# Mutating a minibinder against an octopus universal stress protein

The surface this binder covers combines a target helix, bearing both hydrophobic and charged side chains, with the loop leading into it and a second loop nearby. The target is the octopus protein annotated as universal stress protein in QAH/OAS sulfhydrylase 3'region isoform X1, and the binder is a helical minibinder of 93 residues.

Target sequence: MAQERTIVIAVDGSSDSEYAFNWTIENILKENDYLICAHCPEPMPLTTGDPVTISNQFKVIEDGVQHLIAKFAEILKKKSIKGKVLRLTGKPKEAIIAASKEEKANMIVTGTRGLGIVGRTILGSVSDYVAHNAQIPVVIVRKE

Starting binder sequence: DAEFIRIARLVAFQIADSFEDAVEEKDYKQQVFLLKLARGLKRMVEAARRESTDPDERRQASKVISMLEAVERRFREAAASGDGEELRRYANQ

Folding the sequences together gives this model.
Amino acid sequence: MAQERTIVIAVDGSSDSEYAFNWTIENILKENDYLICAHCPEPMPLTTGDPVTISNQFKVIEDGVQHLIAKFAEILKKKSIKGKVLRLTGKPKEAIIAASKEEKANMIVTGTRGLGIVGRTILGSVSDYVAHNAQIPVVIVRKE
Amino acid sequence: DAEFIRIARLVAFQIADSFEDAVEEKDYKQQVFLLKLARGLKRMVEAARRESTDPDERRQASKVISMLEAVERRFREAAASGDGEELRRYANQ
């Protein structure tokens, strides 16, 4: 039996991450690969407020997160892609690496945050951290 | 209800994580704020647990309460440490 790879792709709903997702499906993913779409929302700072206000703020953010998770889950289903969508907690940069280790991933794929003033790619904090700290291959997919 | 308890778990996780950051940074005002937040959230989750008739909801609520009680224990540990006098001073303000 052929060895199956596990690929973790970081997704955040941005056009950069959506581009990276589609590019990965078209150019990296093989028939027996297992694709993990990992989303870790940026933690909202806990600076002021009471428990009710903070819980309401978290609910708004989480509703958006669940919508994103459902979107990727539906895409995996419609395209018959073997994989799952993971909602991660904690600091995104650390959470992506931790999830890749827990899932025994062979590769991490990230997009970029966006373009600079003259079309230069600016790495977001997650892709920059993953590129420097992951101990497995990292692919940074750049949206031209 | 189940949605509130799920949200409270996310809040509790971030309280705990932020508390450890505040301890490392010796941010005593933040530690006191997070303790008060943890206590307030715990009271809300305890109330939700009392009103729930769903065993799974009650079990999840108990897990959230345990997470928040761990923050209270960490605060007591920090207050008993070498930096504890300064932390207790902030807590009394």
């Amino acid at each position: 039996m052929a060895q199956e790879r596990t690929i973790v792709i970081a997704v955040d709903g941005s056009s950069d991450s959506e581009y990276a997702f589609n590019w990965t499906i078209e150019n990296i993913l093989k028939e027996n690969d297992y694709l993990i779409c990992a989303h870790c929302p940026e933690p909202m700072p806990l600076t002021t407020g009471d428990p009710v206000t903070i819980s309401n703020q978290f609910k708004v953010i989480e509703d958006g997160v669940q919508h994103l998770i459902a979107k990727f889950a539906e895409i995996l289903k419609k395209k018959s892609i073997k994989g799952k969508v993971l909602r991660l907690t904690g600091k995104p940069k650390e959470a992506i690496i931790a999830a890749s280790k827990e899932e025994k991933a062979n590769m991490i794929v990230t997009g970029t945050r966006g373009l600079g003033i003259v079309g230069r790619t600016i790495l977001g904090s997650v892709s920059d951290y993953v590129a420097h700290n992951a101990q497995i291959p990292v692919v940074i997919v750049r949206k031209e | 209800d189940a949605e509130f308890i799920r949200i409270a778990r996310l809040v509790a996780f971030q309280i705990a994580d932020s508390f450890e950051d505040a301890v490392e940074e010796k941010d005593y005002k933040q530690q006191v704020f997070l303790l008060k937040l943890a206590r307030g959230l715990k009271r809300m989750v305890e109330a939700a647990r009392r009103e729930s008739t769903d065993p799974d909801e009650r079990r999840q609520a108990s897990k959230v309460i345990s997470m928040l009680e761990a923050v209270e224990r960490r605060f007591r540990e920090a207050a008993a440490s070498g930096d504890g006098e300064e932390l207790r001073r902030y807590a009394n303000q």

All structures here, and all verdicts on whether binding rises, falls or holds, are computed rather than measured. Each mutant is built on the running best and compared with it.

## I to A at position 7

Predicted binding deteriorates sharply after I to A at position 7. In the binder's first helix, I7 lies against target S55, F58, K59 and E62, whereas alanine reaches only K59. The salt bridges from binder E3 to target K59 and binder R6 to target E62 also disappear. Binder L37 gains a contact with target L46, but trimming I7 probably leaves a gap that loosens the surrounding interface.

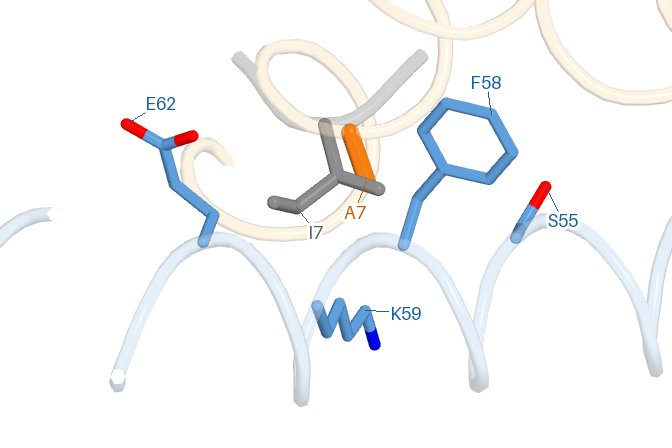
I to A at position 7 beside target S55, F58, K59 and E62, with the old side chain gray, the new one orange and target residues blue. The close-ups each come from a single predicted structure, whose polar contacts are dashed; the text goes by what most predictions agree on, which may be fewer bonds.

## R to Y at position 6

R to Y at position 6 is predicted to improve binding. This first-helix arginine forms a salt bridge with target E62. Tyrosine instead rests against E62 and hydrogen bonds to both it and target Q66. A rigid ring with a polar tip may suit this spot because it covers surface while still satisfying polar partners. This mutant becomes the running best.

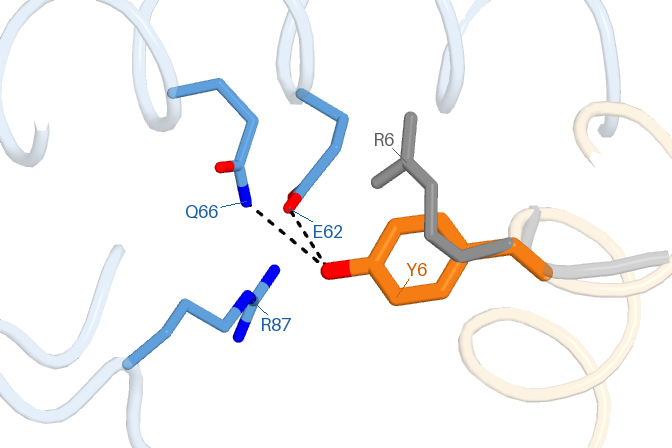
R to Y at position 6, with target E62, Q66 and R87.

## V to I at position 11

Next is the binder carrying V to I at position 11, which roughly matches the running best in predicted binding. From the first helix, V11 touches target I54 and F58. Isoleucine keeps both and adds target S55, while binder L37 picks up target L46. The extra methyl group seems to fit without adding much, so valine stays.

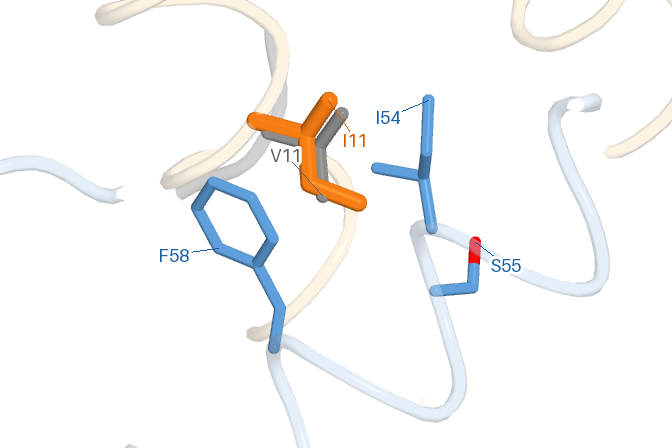
V to I at position 11, with target I54, S55 and F58.

## E to Y at position 3, Q to D at 14, L to S at 37

Modelled binding falls steeply after E to Y at position 3, Q to D at 14 and L to S at 37. No reliable bound arrangement emerges, so only the old contacts can be described. In the first helix, E3 pairs with target K59, and Q14 lies against target P43, L46 and F58 while hydrogen bonding to the backbone of target M44. In the second helix, L37 covers target P51 and I54. Short polar residues plausibly suit these hydrophobic patches poorly, but no single mutation can be blamed.

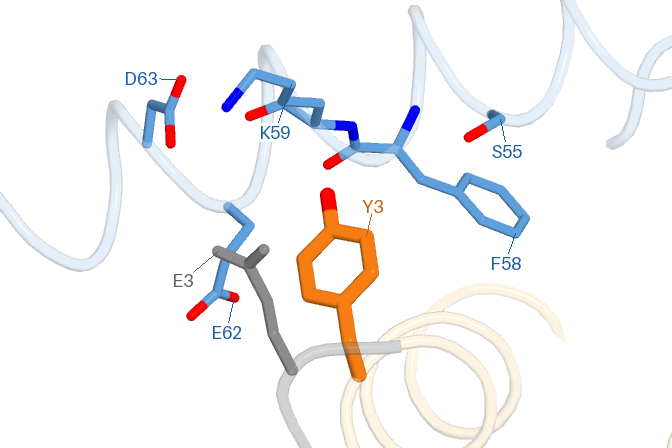
E to Y at position 3, with target S55, F58, K59, E62 and D63.

## F to L at position 13, Q to M at 14, D to R at 21

Together, F to L at position 13, Q to M at 14 and D to R at 21 weaken predicted binding. All sit in the first helix. Leucine keeps phenylalanine's contact with target T89 but loses G90. Methionine preserves glutamine's packing without its backbone hydrogen bond. Arginine gives up the salt bridge from D21 to target K91, and the one from binder D17 goes too. The lost polar interactions are a likely cost, and the mutant is set aside.

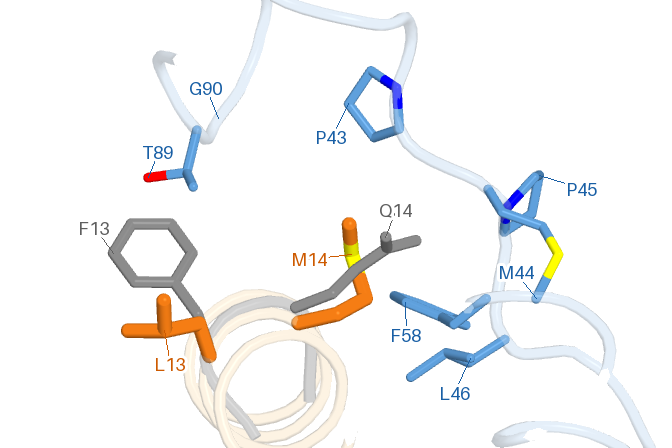
Q to M at position 14 and F to L at 13, with target P43, M44, L46, F58, T89 and G90.

## E to D at position 3, Q to L at 14, I to V at 15

The binder with E to D at position 3, Q to L at 14 and I to V at 15, all in the first helix, is predicted to fall far short of the running best. The shorter aspartate loses the salt bridge and only grazes target K59. Position 15 remains marginal to target L46. Leucine at 14 still meets target P43, L46 and F58, but its side chain cannot hydrogen bond to the backbone of target M44. Packing alone may not be enough there, although the other mutations cloud that inference.

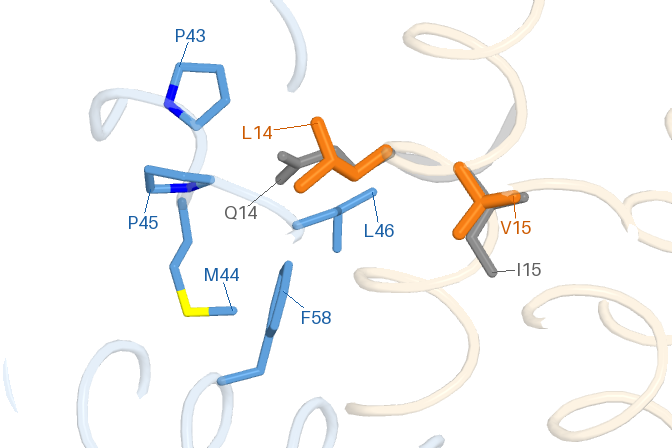
Q to L at position 14 and I to V at 15, with target P43, M44, P45, L46 and F58.

## E to P at position 85

Predicted binding remains comparable after E to P at position 85. This site is in the binder's fourth helix, and neither residue makes lasting contact with the target. Proline can disrupt a helix, so a neutral result here says little about folding stability. Glutamate is retained.

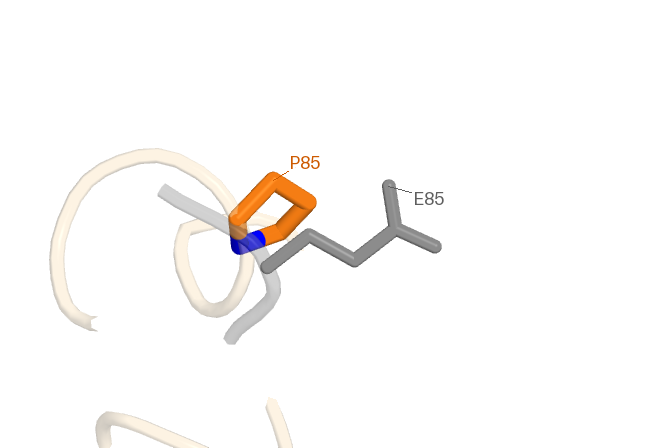
E to P at position 85, with no target residue near enough to draw.

## F to I at position 13, D to Y at 17, F to V at 33

Combining F to I at position 13, D to Y at 17 and F to V at 33 improves predicted binding. In the first helix, I13 keeps target T89 but releases G90, while Y17 trades a salt bridge with target K91 for packing against G90 and K91. In the second helix, V33 touches only target T48, where phenylalanine also reached L46 and T47.

Elsewhere, binder L37 gains target L46 and G49, and binder L41 gains target P51. Binder E3 slips off target K59, and binder Y6 loses its bond to target Q66. A smaller residue at 33 may let the second helix settle against the loop, but credit belongs to the whole set. All three mutations enter the running best.

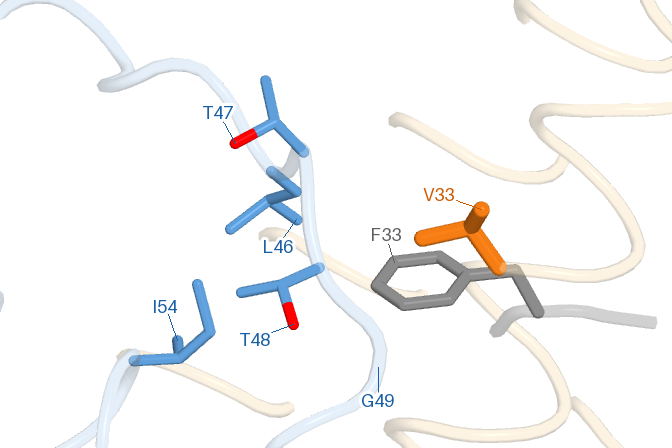
F to V at position 33, with target L46, T47, T48, G49 and I54.

## K to D at position 36, L to Y at 37, L to A at 41

This mutant carries K to D at position 36, L to Y at 37 and L to A at 41, and it greatly underperforms the running best in predicted binding. All are second-helix sites. Aspartate loses lysine's faint contact with target G49. Tyrosine hydrogen bonds to the backbone of target T47, T48 and G49 but leaves P51, which alanine at 41 hardly reaches. Binder V33 also loses target T48. Uncovering the proline may cost more than the new bonds return.

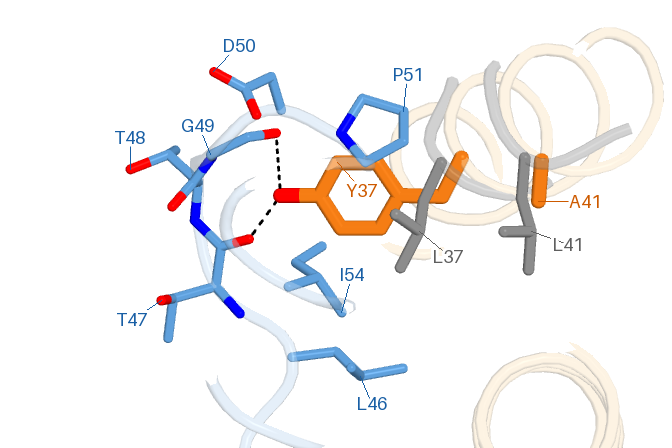
L to Y at position 37 and L to A at 41, with target L46, T47, T48, G49, P51 and I54.

## L to F at position 10, V to R at 11, L to K at 37

Computed binding drops heavily after L to F at position 10, V to R at 11 and L to K at 37. In the running best, first-helix L10 meets target F58, E62 and R87, and V11 meets target I54 and F58. The mutant docks differently: F10 lies against target P41, V60, I61 and V65, R11 brushes target V60, and K37 has no stable partner. Putting positive charges on a hydrophobic face probably makes the original placement unfavorable.

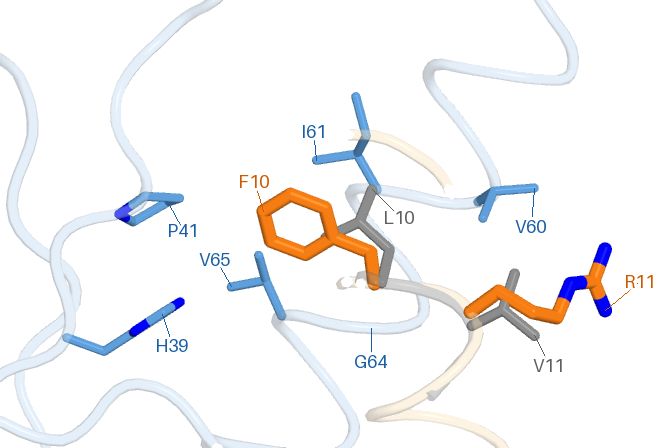
L to F at position 10 and V to R at 11, with the old binder overlaid on the new pose near target P41, V60, I61 and V65.

## L to V at position 37, L to F at 41, M to F at 44

The second-helix combination of L to V at position 37, L to F at 41 and M to F at 44 is expected to weaken binding. Valine retains target I54 but loses L46, G49 and P51. F41 extends beyond target P51 to I54 and S55, while F44 keeps methionine's contacts with target P51 and V52. Binder L10 loses target R87. The added aromatic bulk apparently fails to replace leucine's reach into the loop.

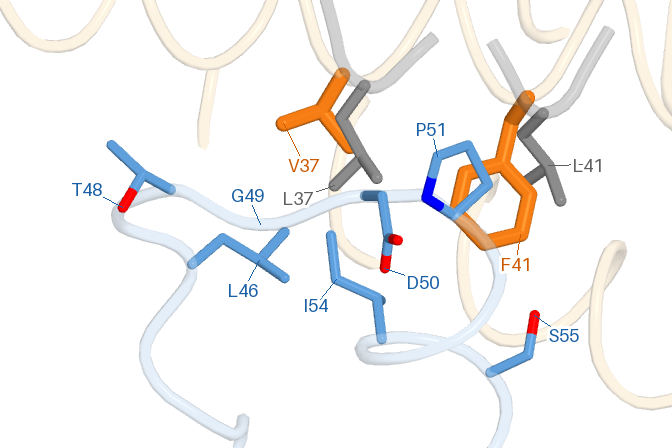
L to V at position 37 and L to F at 41, with target L46, G49, P51, I54 and S55.

## L to W at position 41

With only L to W at position 41, the binder is predicted to bind far less well than the running best. Tryptophan adds target I54 and S55 to leucine's contact with P51. Over in the first helix, however, binder I7 loses target E62 and binder L10 loses target R87. The large ring may act as a wedge that shifts the binder, which would also fit the loss of R87 in the mutant with phenylalanine here.

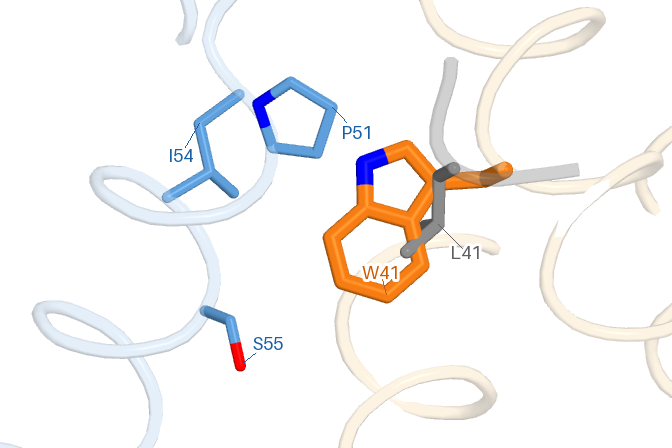
L to W at position 41, with target P51, I54 and S55.

## K to R at position 36

Modelled binding stays about level after K to R at position 36. Both positively charged side chains merely skim target G49, as befits a site at the rim of the interface. Binder Y6 regains its hydrogen bond to target Q66 without evident benefit, and lysine stays.

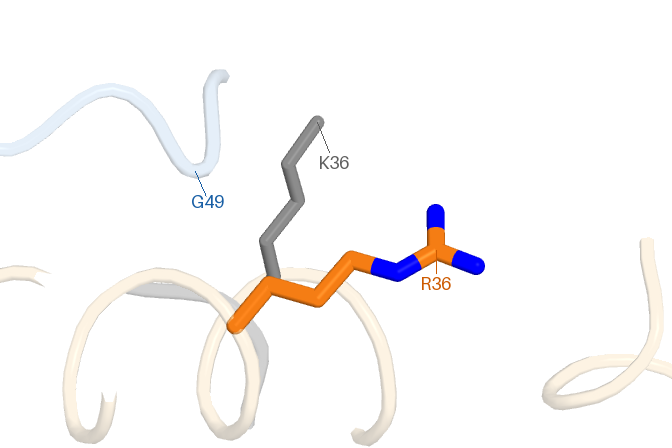
K to R at position 36, with target G49.

## V to I at position 33

V to I at position 33 has essentially no effect on predicted binding. Isoleucine keeps target T48 and also reaches T47. This edge of the loop seems to accept either branched side chain, so the running best keeps valine.

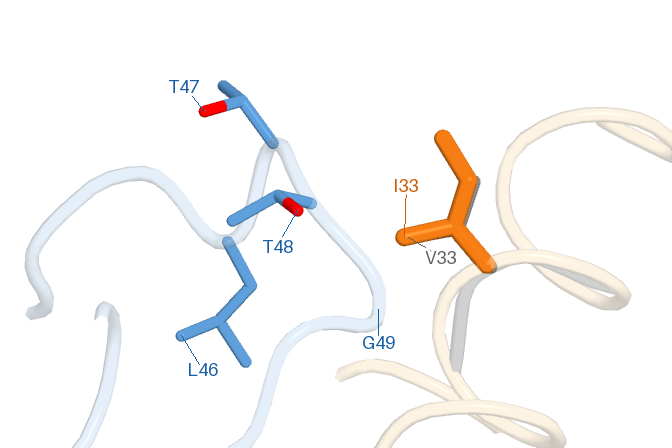
V to I at position 33, with target L46, T47, T48 and G49.

## Y to Q at position 6, Q to V at 14, Y to N at 17

Here the binder carries Y to Q at position 6, Q to V at 14 and Y to N at 17, and it trails the running best by a wide margin in predicted binding. Q6 no longer holds target E62. V14 keeps target L46 and F58 but loses P43 and the backbone hydrogen bond. N17 leaves target K91 and scarcely reaches G90. Contacts thin out along the first helix, so the damage may well be shared.

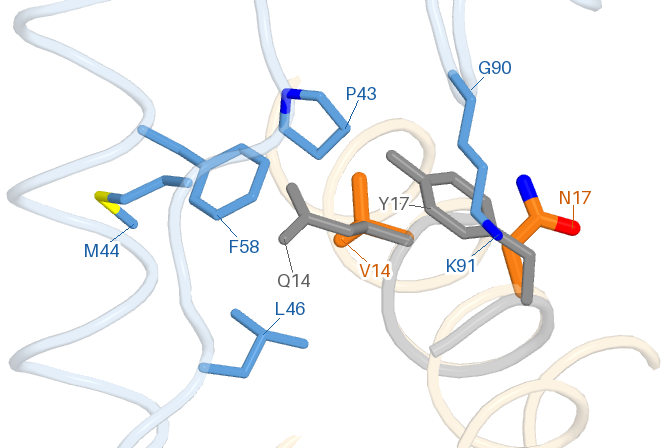
Q to V at position 14 and Y to N at 17, with target P43, M44, L46, F58, G90 and K91.

## M to V at position 44

Predicted binding is little changed after M to V at position 44. The binder's methionine lies against target P51 and V52, whereas valine only brushes P51. That packing therefore appears to contribute little, though with no gain from the swap, methionine remains.

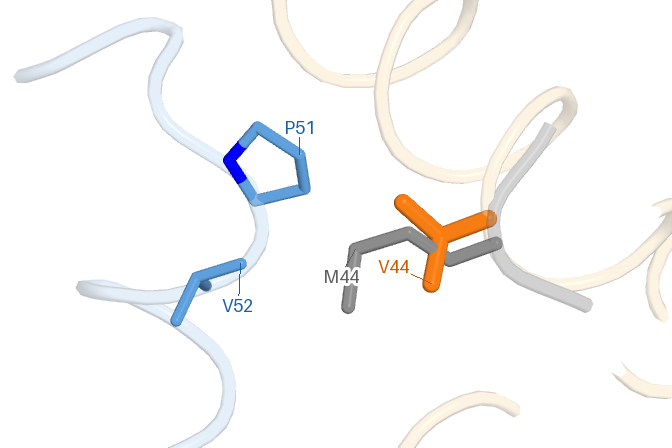
M to V at position 44, with target P51 and V52.

## L to E at position 37

L to E at position 37 greatly weakens predicted binding. Glutamate keeps target G49 and I54 but loses L46 and P51. Binder V33 and L41 also come away from target T48 and P51, respectively, while binder I15 gains target L46. A carboxylate is costly to bury without a partner, which probably explains the poor fit. This single mutation shows that the position matters in its own right.

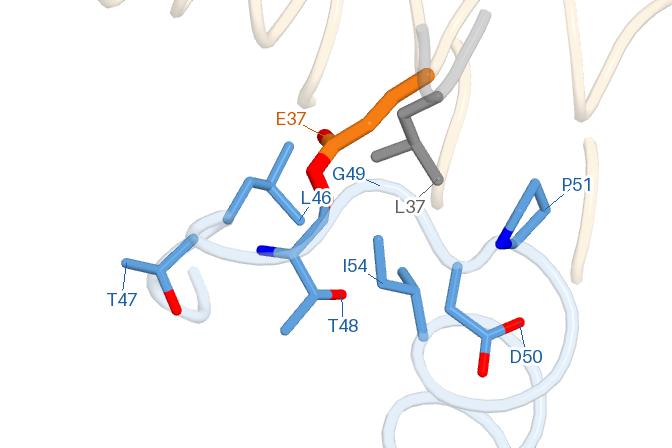
L to E at position 37, with target L46, G49, P51 and I54.

## I to V at position 7, R to I at 9, L to V at 37

The mutant with I to V at position 7, R to I at 9 and L to V at 37 underperforms the running best in computed binding. V7 holds target S55 and K59 but loses F58 and E62. In the same helix, I9 gives up arginine's slight contact with target T89. V37 misses target L46 and P51, and binder L41 also loses that proline. Valine looks too short at both 7 and 37, though their effects are not separated here.

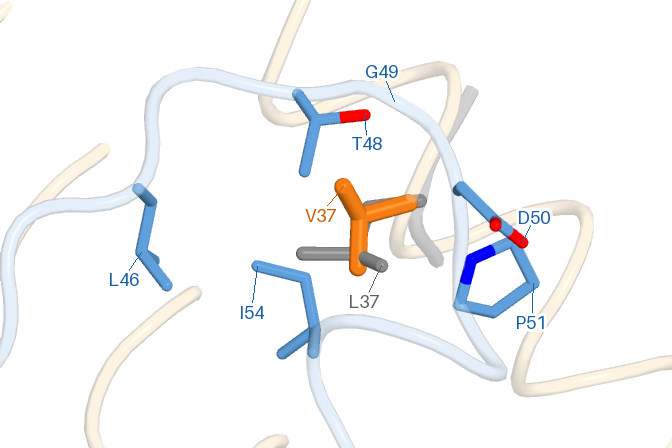
L to V at position 37, with target L46, G49, P51 and I54.

## R to E at position 9, L to Q at 10, Q to L at 14

Predicted binding declines sharply after R to E at position 9, L to Q at 10 and Q to L at 14. E9 makes no lasting contact. Q10 keeps target F58 and hydrogen bonds to T89 but leaves E62 and R87. L14 loses target L46 and the backbone bond to target M44, and binder I7 loses target E62. The leucine and glutamine have swapped places, and each seems less suited to its new surroundings.

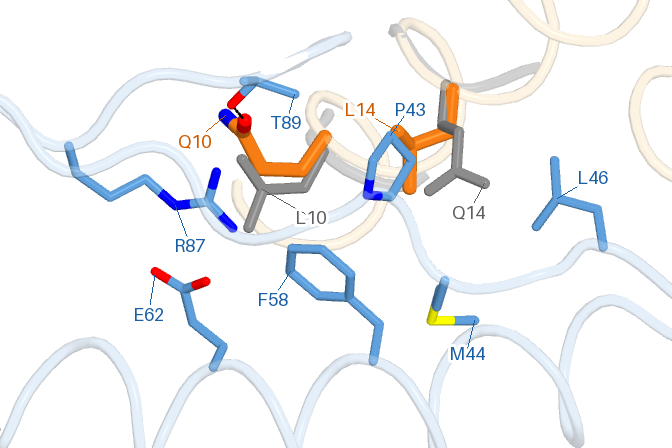
Q to L at position 14 and L to Q at 10, with target P43, M44, L46, F58, E62, R87 and T89.

## The overall best design

The best design carries R to Y at position 6, F to I at 13, D to Y at 17 and F to V at 33. It is predicted to bind far better than the starting binder, and its interface is modelled with confidence.

Final binder sequence: DAEFIYIARLVAIQIAYSFEDAVEEKDYKQQVVLLKLARGLKRMVEAARRESTDPDERRQASKVISMLEAVERRFREAAASGDGEELRRYANQ

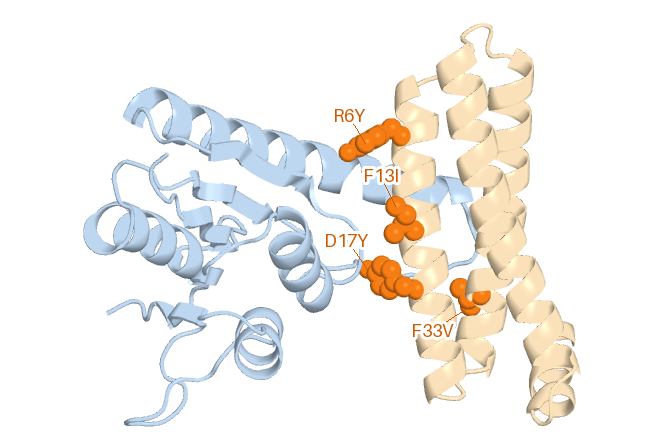
The whole final complex, with the target pale blue, the binder pale orange and side chains that differ from the start as orange spheres.

## What this target wants from a binder

The predictions favor a hydrophobic center of medium-sized aliphatic side chains. Binder I7, L10 and V11 surround target F58, while binder L37 and L41 cover the patch around target P51. Single mutations give the firmest evidence for I7, L37 and L41. Glutamine is favored at binder position 14, where it combines packing with a hydrogen bond to the backbone of target M44. Every mutant replacing it fares worse, although each carries other mutations too.

Around that center, the predictions favor tyrosine at binder position 6 against target E62. Binder I13, Y17 and V33 are favored as a set, with D21 still paired to target K91. Binder positions 11 and 33 accept valine or isoleucine, 36 accepts lysine or arginine, and 44 tolerates shortening to valine.

The predictions argue against shrinking binder position 7, placing short or charged residues at 37, and crowding 41 with a large ring. Extra contacts alone do not improve predicted binding, especially when they come at the expense of the central packing.